Scientist: The target is a protein containing an N-acetyltransferase domain, and the binder is a 92-residue minibinder.

The target sequence is: MRDHWGAEEMVAAGRLFYPAENPAFLAEQDGQVIGVVTYEFHADECEITSINSHYAASGIGTALIERVAAEARAHGCRRVWLITTNDNLNALRFYQKRGFRLAALYPGAVDESRTIKLQIPLVGENGIPLHDEIRLELALDPVEAVKDA

The starting design is: DEEEEEEEEEEEEEIEPVMKIFKKLLRFPKVNHGKLSVKRVTKKELLKRVEKLLKKYKDENGEDAELFKELEKELRELKKMRDKEKKKRKKQ

Structure prediction before any mutation:
């Protein structure tokens, strides 16, 4: 297994780089990058790991999410999900408008993280106390499985 | 120094340093929406694009700008992390 990383890495470069070089989508206009999203596959789920929050106001965020969802469907995923924090009102608005649903609340998850990473601030965006994590999910319809629908 | 790395995880725990740099450097179009293209890329390609954007920012604002110094430091840390990961995978 470790030998697989050395000698044949060039032949399987794309597959070997996925863990360290997660795939992404770039949004470009006139050759200029104006948006980015990163994501990872975990079994039958696709996690959005990062996205530029400014995308929502210009339709760029929607386009990026649609491409991730399409890739996730092609990969066989049943859902796309992400984690945001209780203070991130822009993310909550953006994702729910695009069909994501609140799937879980983890009360105090940021407080727990702060015990390890003391630099995590007590107050987040818009003066909102930073405490909790929120899971948002988008259910995916199979691309190729449905004949009668 | 290590404190700065931990601060990058505060609001978006799974956001990679590359995306943090993009958030600070990206300019949204100020003109009408032109043709939008969306393409799949690798993280290696993202790093190259961040370097290009940072160079453009330096050319426009000077190397003494506070944001440039901050982002160049983040870029150096990102490259150091990748070199460590490559070494771990190349163990004989």
């Amino acid at each position: 297994m470790r030998d697989h990383w050395g000698a044949e890495e060039m032949v399987a470069a794309g597959r070997l780089f996925y863990p360290a070089e997660n795939p992404a989508f770039l949004a470009e206009q006139d050759g200029q990058v104006i948006g980015v999203v990163t994501y990872e596959f975990h079994a039958d789920e696709c996690e959005i790991t990062s996205i530029n929050s400014h995308y929502a106001a210009s339709g760029i965020g929607t386009a990026l999410i649609e491409r991730v969802a399409a890739e996730a469907r092609a990969h066989g995923c049943r859902r796309v999900w992400l984690i945001t924090t209780n203070d991130n009102l822009n993310a909550l608005r953006f994702y729910q408008k695009r069909g994501f649903r609140l799937a879980a609340l983890y009360p105090g998850a940021v407080d727990e993280s702060r015990t390890i990473k003391l630099q995590i601030p007590l107050v987040g965006e818009n003066g909102i106390p930073l405490h909790d994590e929120i899971r948002l999910e988008l259910a995916l319809d199979p691309v190729e499985a449905v004949k009668d629908a | 120094d290590e404190e700065e790395e931990e601060e990058e995880e505060e609001e978006e725990e799974e956001i990679e340093p590359v995306m943090k740099i993009f958030k600070k450097l990206l300019r949204f179009p100020k003109v009408n929406h032109g043709k939008l293209s969306v393409k799949r890329v690798t993280k290696k390609e993202l790093l190259k694009r961040v370097e290009k954007l940072l160079k453009k920012y330096k050319d426009e604002n000077g190397e003494d700008a506070e944001l440039f110094k901050e982002l160049e430091k983040e870029l150096r840390e990102l490259k150091k992390m990748r070199d460590k990961e490559k070494k771990k995978r190349k163990k004989q």

Where does it sit?

Colleague: On a sheet and its neighboring loops and helix. Binder residues 37 to 41 pair with the target strand running from Ala24 to Glu28, while the binder's first helix covers target Val33, Ile34 and Val36. Every structure here, and every gain, loss or tie, is a computational estimate rather than a measurement.

Scientist: Is the R89F candidate predicted to bind better, worse or the same as the starting design?

Colleague: About the same, so it is dropped. Binder Arg89, in the third helix, has no lasting target contact. The pose shifts and phenylalanine grazes target Phe17 and Pro19, probably burying too little of its ring to matter.

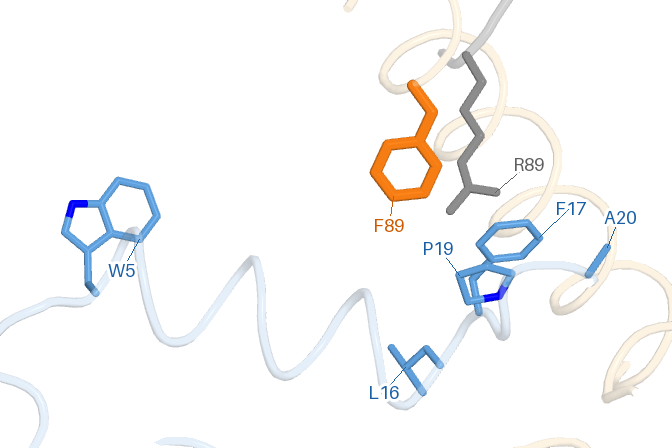
R89F near target Phe17 and Pro19, with the old side chain gray, the new one orange and target residues blue. These views use one predicted model apiece and draw its polar contacts as dashes; some don't hold up in repeat predictions, and the text doesn't count them.

Scientist: Does the R40G candidate bind less well in the predictions?

Colleague: No, better, and it becomes the working design. Binder Arg40, in the pairing strand, lies against target Phe25 and forms a salt bridge with Glu71. Glycine only brushes target Asn22, Ala24 and Phe25. The binder shifts, losing a backbone hydrogen bond from its Val38 to target Arg67, while its Asn32 and Gly34 reach target Gln29 and Asp30. Removing the bulky side chain may let the binder settle more comfortably.

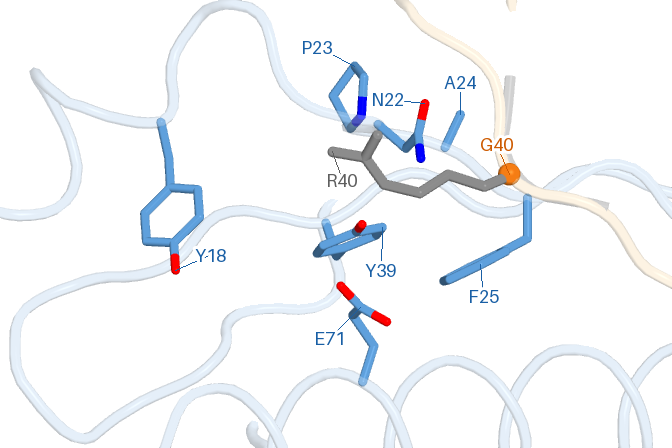
R40G beside target Asn22, Ala24, Phe25 and Glu71.

Scientist: Is L25I predicted to strengthen or weaken binding?

Colleague: To weaken it, so Leu25 stays. Neither side chain at this first-helix position holds a target contact. The pose moves and binder Leu36 gains target Ala27, which doesn't explain a loss. Isoleucine, branched near the backbone, may suit the helix less well.

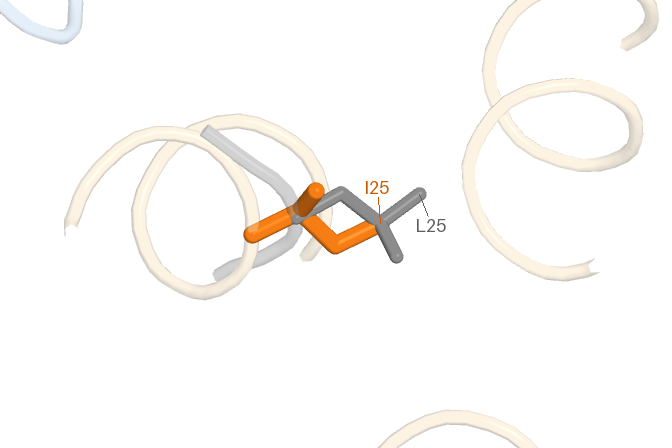
L25I, with no target residue close enough to be drawn.

Scientist: Where does F22L/L36F/G40P/T42V stand relative to the working design?

Colleague: Far behind in predicted binding, with no reliable placement on the target. In the working design, binder Phe22 covers target Val33 and Val36, and binder Leu36 meets Ile34. Binder Gly40 and Thr42 make only light contact around target Asn22. Shrinking the aromatic ring or putting proline in the strand could each hurt, but their effects can't be separated.

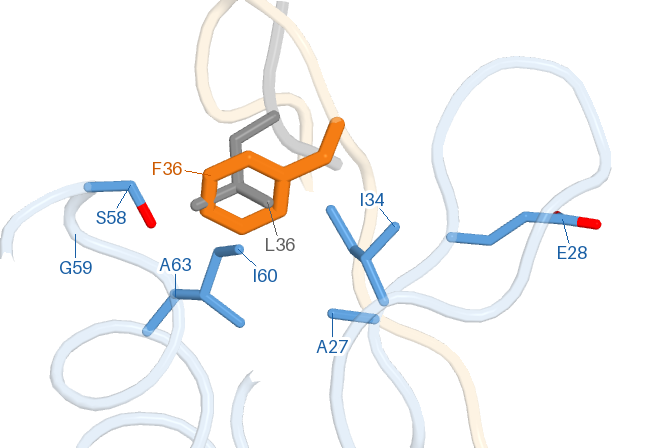
L36F near target Ala27, Ile34 and Ile60.

Scientist: True or false: E3S/K23Y/S37K/V38N would cost the binder some predicted binding.

Colleague: True, a great deal, and no convincing pose emerges. Binder Glu3 has no steady partner, Lys23 skims target Asn52, and Ser37 pairs backbones with target Glu28. Binder Val38 nestles among target Phe25, Ala27, Ala63 and Arg67. Polar asparagine in that largely greasy pocket is a plausible culprit, though untested alone.

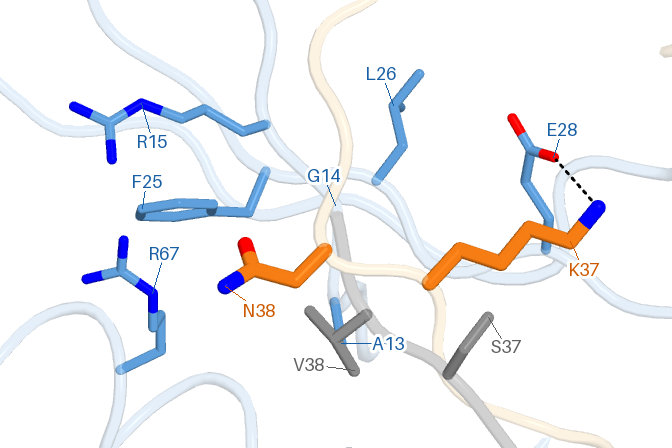
V38N and S37K, with target Phe25, Leu26, Glu28 and Arg67.

Scientist: Quick check on E6Q/K23M/L25I/L26R: gain, loss or wash?

Colleague: A large predicted loss, with the binder's position left uncertain. Binder Glu6 and Leu25 have no steady target contact, and Lys23 has little. Binder Leu26, however, rests on target Val33, Ile34, Gly35 and Asn52, where arginine would probably have to bury a charge. L25I is already unfavorable alone, so the blame may be shared.

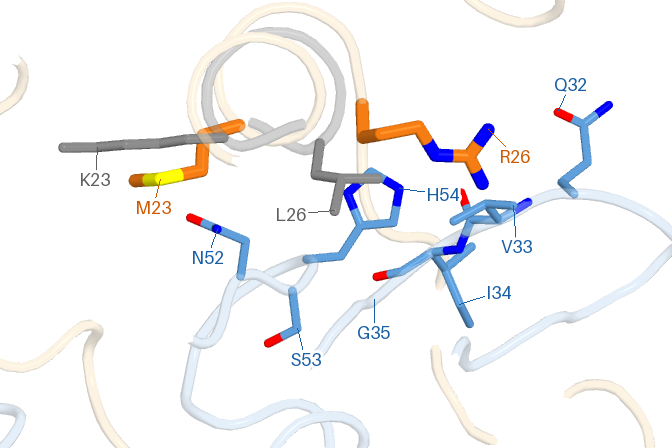
L26R and K23M, overlaid on the working design's pose near target Val33, Ile34 and Asn52.

Scientist: Is V31L/V38I/T42N/L53M better, worse or the same?

Colleague: Better, by prediction, and all four substitutions enter the working design. Binder Val31 only grazes target Asp30, whereas leucine lies against His54, Ala56 and Ala57. Binder Ile38 keeps valine's pocket contacts and adds target Leu64. Binder Met53 reaches target Val33 from the second helix, which leucine doesn't, and position 42 remains peripheral. As the pose shifts, binder Pro29 engages target His54, though the contacts gained with R40G lapse. Fuller nonpolar packing probably helps, but the credit belongs to the set.

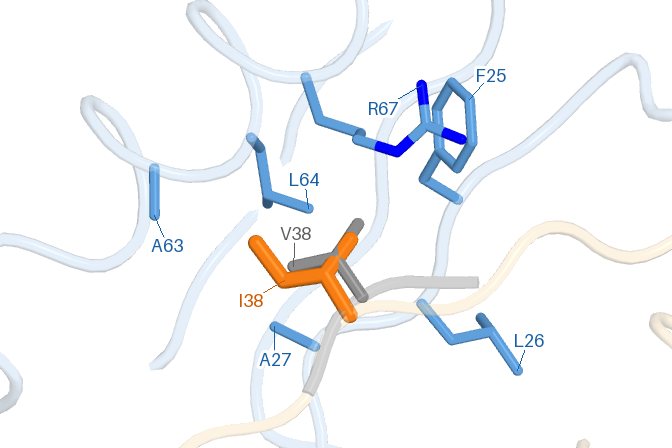
V38I among target Phe25, Ala27, Ala63, Leu64 and Arg67.

Scientist: Does I15F/L31P/I38N/V41G bind less well than the working design?

Colleague: Yes, far less well in the prediction, which offers no trustworthy pose. Binder Ile15 normally touches target Pro23 and Thr38, and binder Val41 pairs with Ala24 while leaning on Leu26. These substitutions also disturb the newly improved packing at binder positions 31 and 38. Losing several hydrophobic anchors together is a likely explanation.

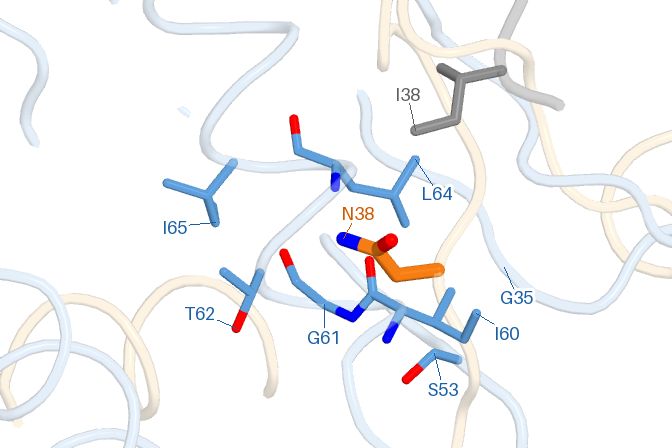
I38N, overlaid on the working design's pose, with target Ile60 and Leu64.

Scientist: Is K30R/L46R/R49I expected to strengthen or weaken binding?

Colleague: To weaken it greatly, leaving no dependable complex. Binder Lys30 makes a backbone hydrogen bond to target Gln32, which arginine could in principle keep. In the second helix, binder Leu46 covers target Ala24 and Leu26, while Arg49 lies on Leu26 and pairs its charge with Glu28. The candidate puts charge on a nonpolar patch and removes a salt bridge, and either might be costly.

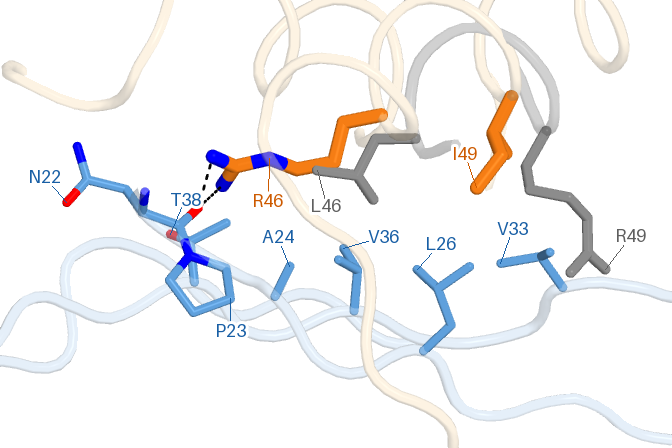
L46R and R49I near target Ala24, Leu26 and Val33.

Scientist: Where does N32E/G34T/M53I/K56L stand?

Colleague: Behind the working design in predicted binding. Binder Glu32 keeps asparagine's backbone bond to target Gln29, and Ile53 still meets target Val33. But Thr34 loses glycine's bond to Gln29, and Leu56 can't make lysine's hydrogen bond to target Gln32. In the shifted pose, binder Pro29 and Lys30 release target His54 and Gln32, and binder Leu26 and Arg27 pick them up. The loop may need glycine's flexibility, though that isn't isolated.

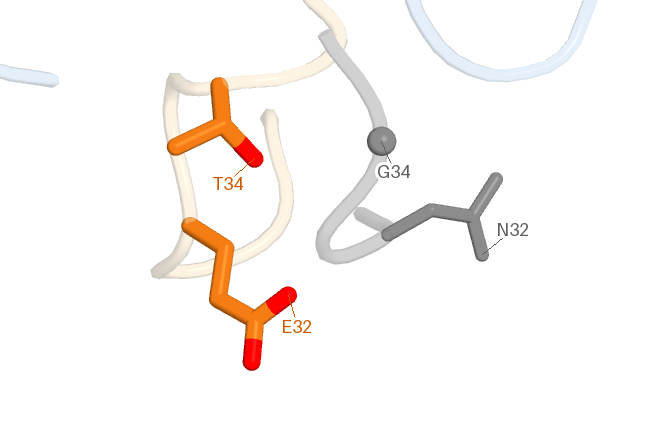
N32E and G34T, with the old binder laid onto the new pose and no target residue close enough to be drawn.

Scientist: True or false: L26M/G34S/K43F/R49Y would cost some binding.

Colleague: True, the predicted loss is large, and the binder finds no clear seat. Binder Lys43 merely skims target Pro23. The other substitutions alter Leu26 on the target's Val33 and Ile34 patch, Gly34 with its bond to target Gln29, and Arg49 with its bridge to target Glu28. Those seem likelier causes.

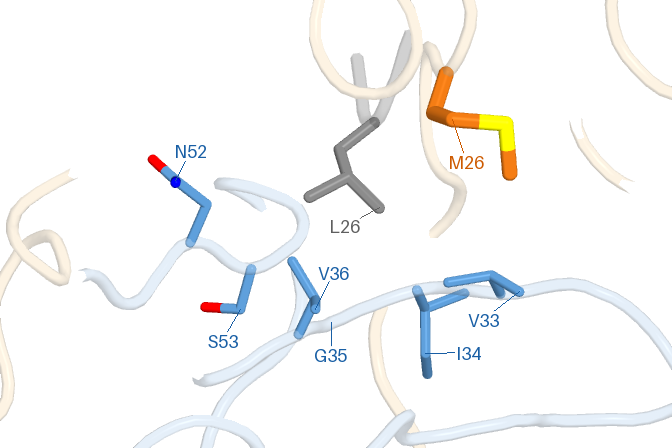
L26M, overlaid on the working design's pose beside target Val33, Ile34 and Asn52.

Scientist: And K39E/V41A/R49H: gain, loss or wash?

Colleague: A heavy computed loss, without a credible pose. Binder Lys39 pairs backbones with target Leu26, and glutamate there would bring negative charge near target Glu28, just as the bridge from binder Arg49 is removed. Alanine also offers less than Val41 to cover target Ala24 and Leu26. All could contribute.

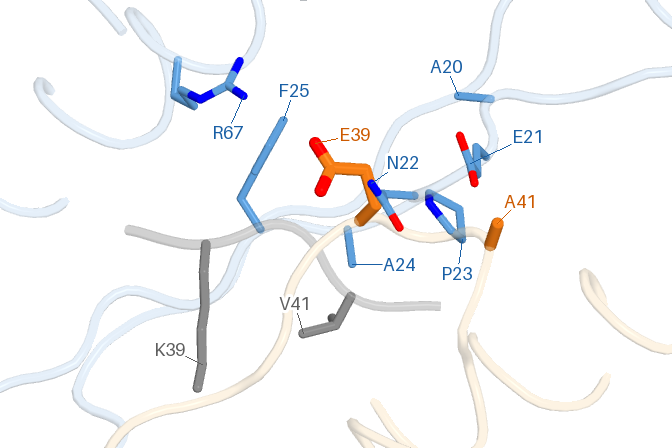
V41A and K39E, overlaid on the working design's pose near target Ala24, Phe25 and Arg67.

Scientist: Is E12R/S37R/K39V better, worse or the same?

Colleague: Predicted to be far better, so it becomes the working design. Binder Glu12 has no steady partner, but arginine reaches from that loop to form a salt bridge with target Glu47. Binder Arg37 keeps serine's backbone pairing with target Glu28 and adds a salt bridge to it. Val39 preserves the pairing with target Leu26, and valine generally favors strands. Binder Leu26, Arg27 and Pro29 gain target Ser53, Tyr55 and Ile34, while contacts with Ala63 and from binder Lys56 to Gln32 fade. Better charge matching is a reasonable explanation, though no substitution is isolated.

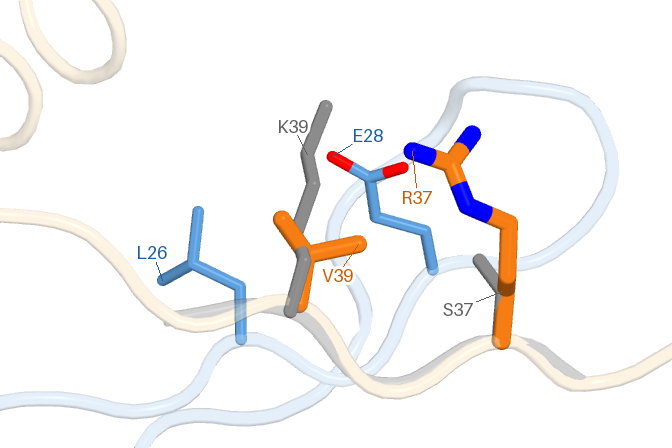
K39V and S37R beside target Leu26 and Glu28.

Scientist: Does L36P bind less well?

Colleague: Yes, much less well by prediction, so Leu36 stays. Just before the binder's strand, it touches target Ala27 and Ile60, while proline keeps only Ile60. Binder Pro29 also loses target His54, and Arg27 trades target Tyr55 for Gln32 and Val33. Proline's short, rigid ring probably fills the space poorly and reshapes the loop.

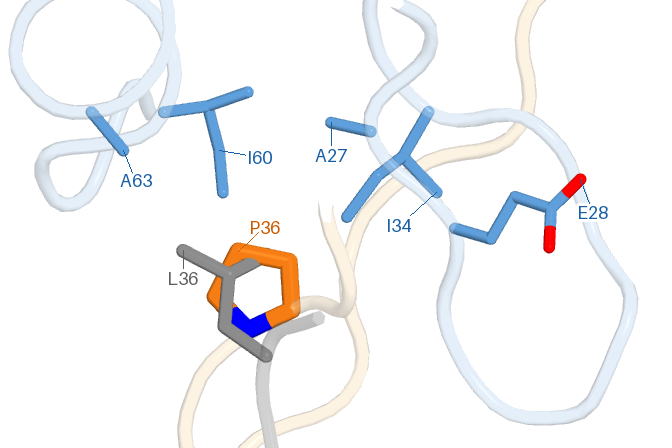
L36P near target Ala27 and Ile60.

Scientist: Is K43F predicted to strengthen or weaken binding?

Colleague: Neither; predicted binding stays about the same, and Lys43 is kept. The pose shifts, but both side chains at this second-helix position only graze target Pro23. That suggests K43F isn't what drives the loss in the earlier candidate containing it.

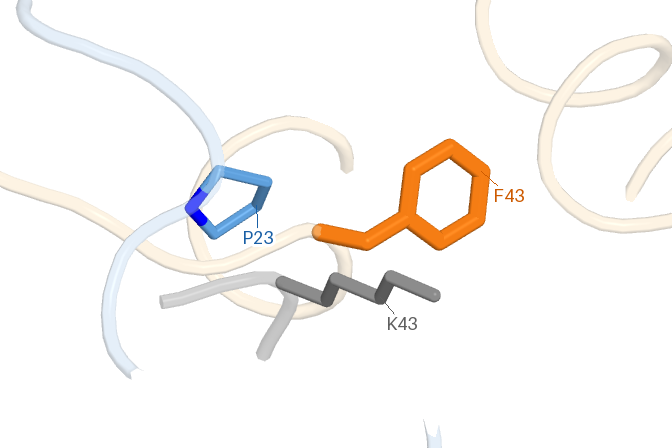
K43F beside target Pro23.

Scientist: Which design comes out best overall?

Colleague: The one carrying E12R/V31L/S37R/V38I/K39V/R40G/T42N/L53M. Its modelled interface is confident, and its predicted binding is far better than the starting design's.

Its sequence is: DEEEEEEEEEEREEIEPVMKIFKKLLRFPKLNHGKLRIVGVNKKELLKRVEKMLKKYKDENGEDAELFKELEKELRELKKMRDKEKKKRKKQ

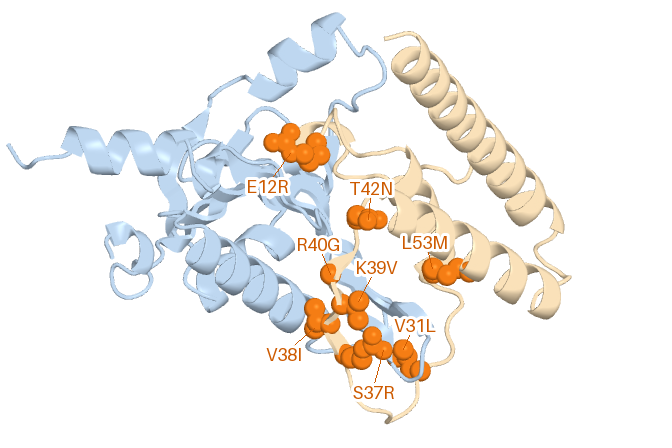
The final complex, with the target pale blue, the binder pale orange and side chains that differ from the start as orange spheres.

Scientist: So what does this target want from a binder?

Colleague: The predictions favor a strand paired with target Ala24 to Glu28, with hydrophobic side chains around it. On the binder, that means isoleucine at 38 for the pocket by target Phe25 and Leu64, Val41 and Leu46 over target Ala24, and Phe22 and Leu26 on the patch around target Val33. They favor leucine at binder positions 31 and 36, glycine at 40 and probably 34, and arginines at 12, 37 and 49 to meet target Glu47 and Glu28.

They disfavor proline at binder position 36 and isoleucine at 25. Polar or smaller replacements for the hydrophobic anchors, and removal of Arg49, also look risky, although that evidence comes from combined substitutions. Aromatic rings at the fringe, at binder positions 43 and 89, bring no predicted benefit.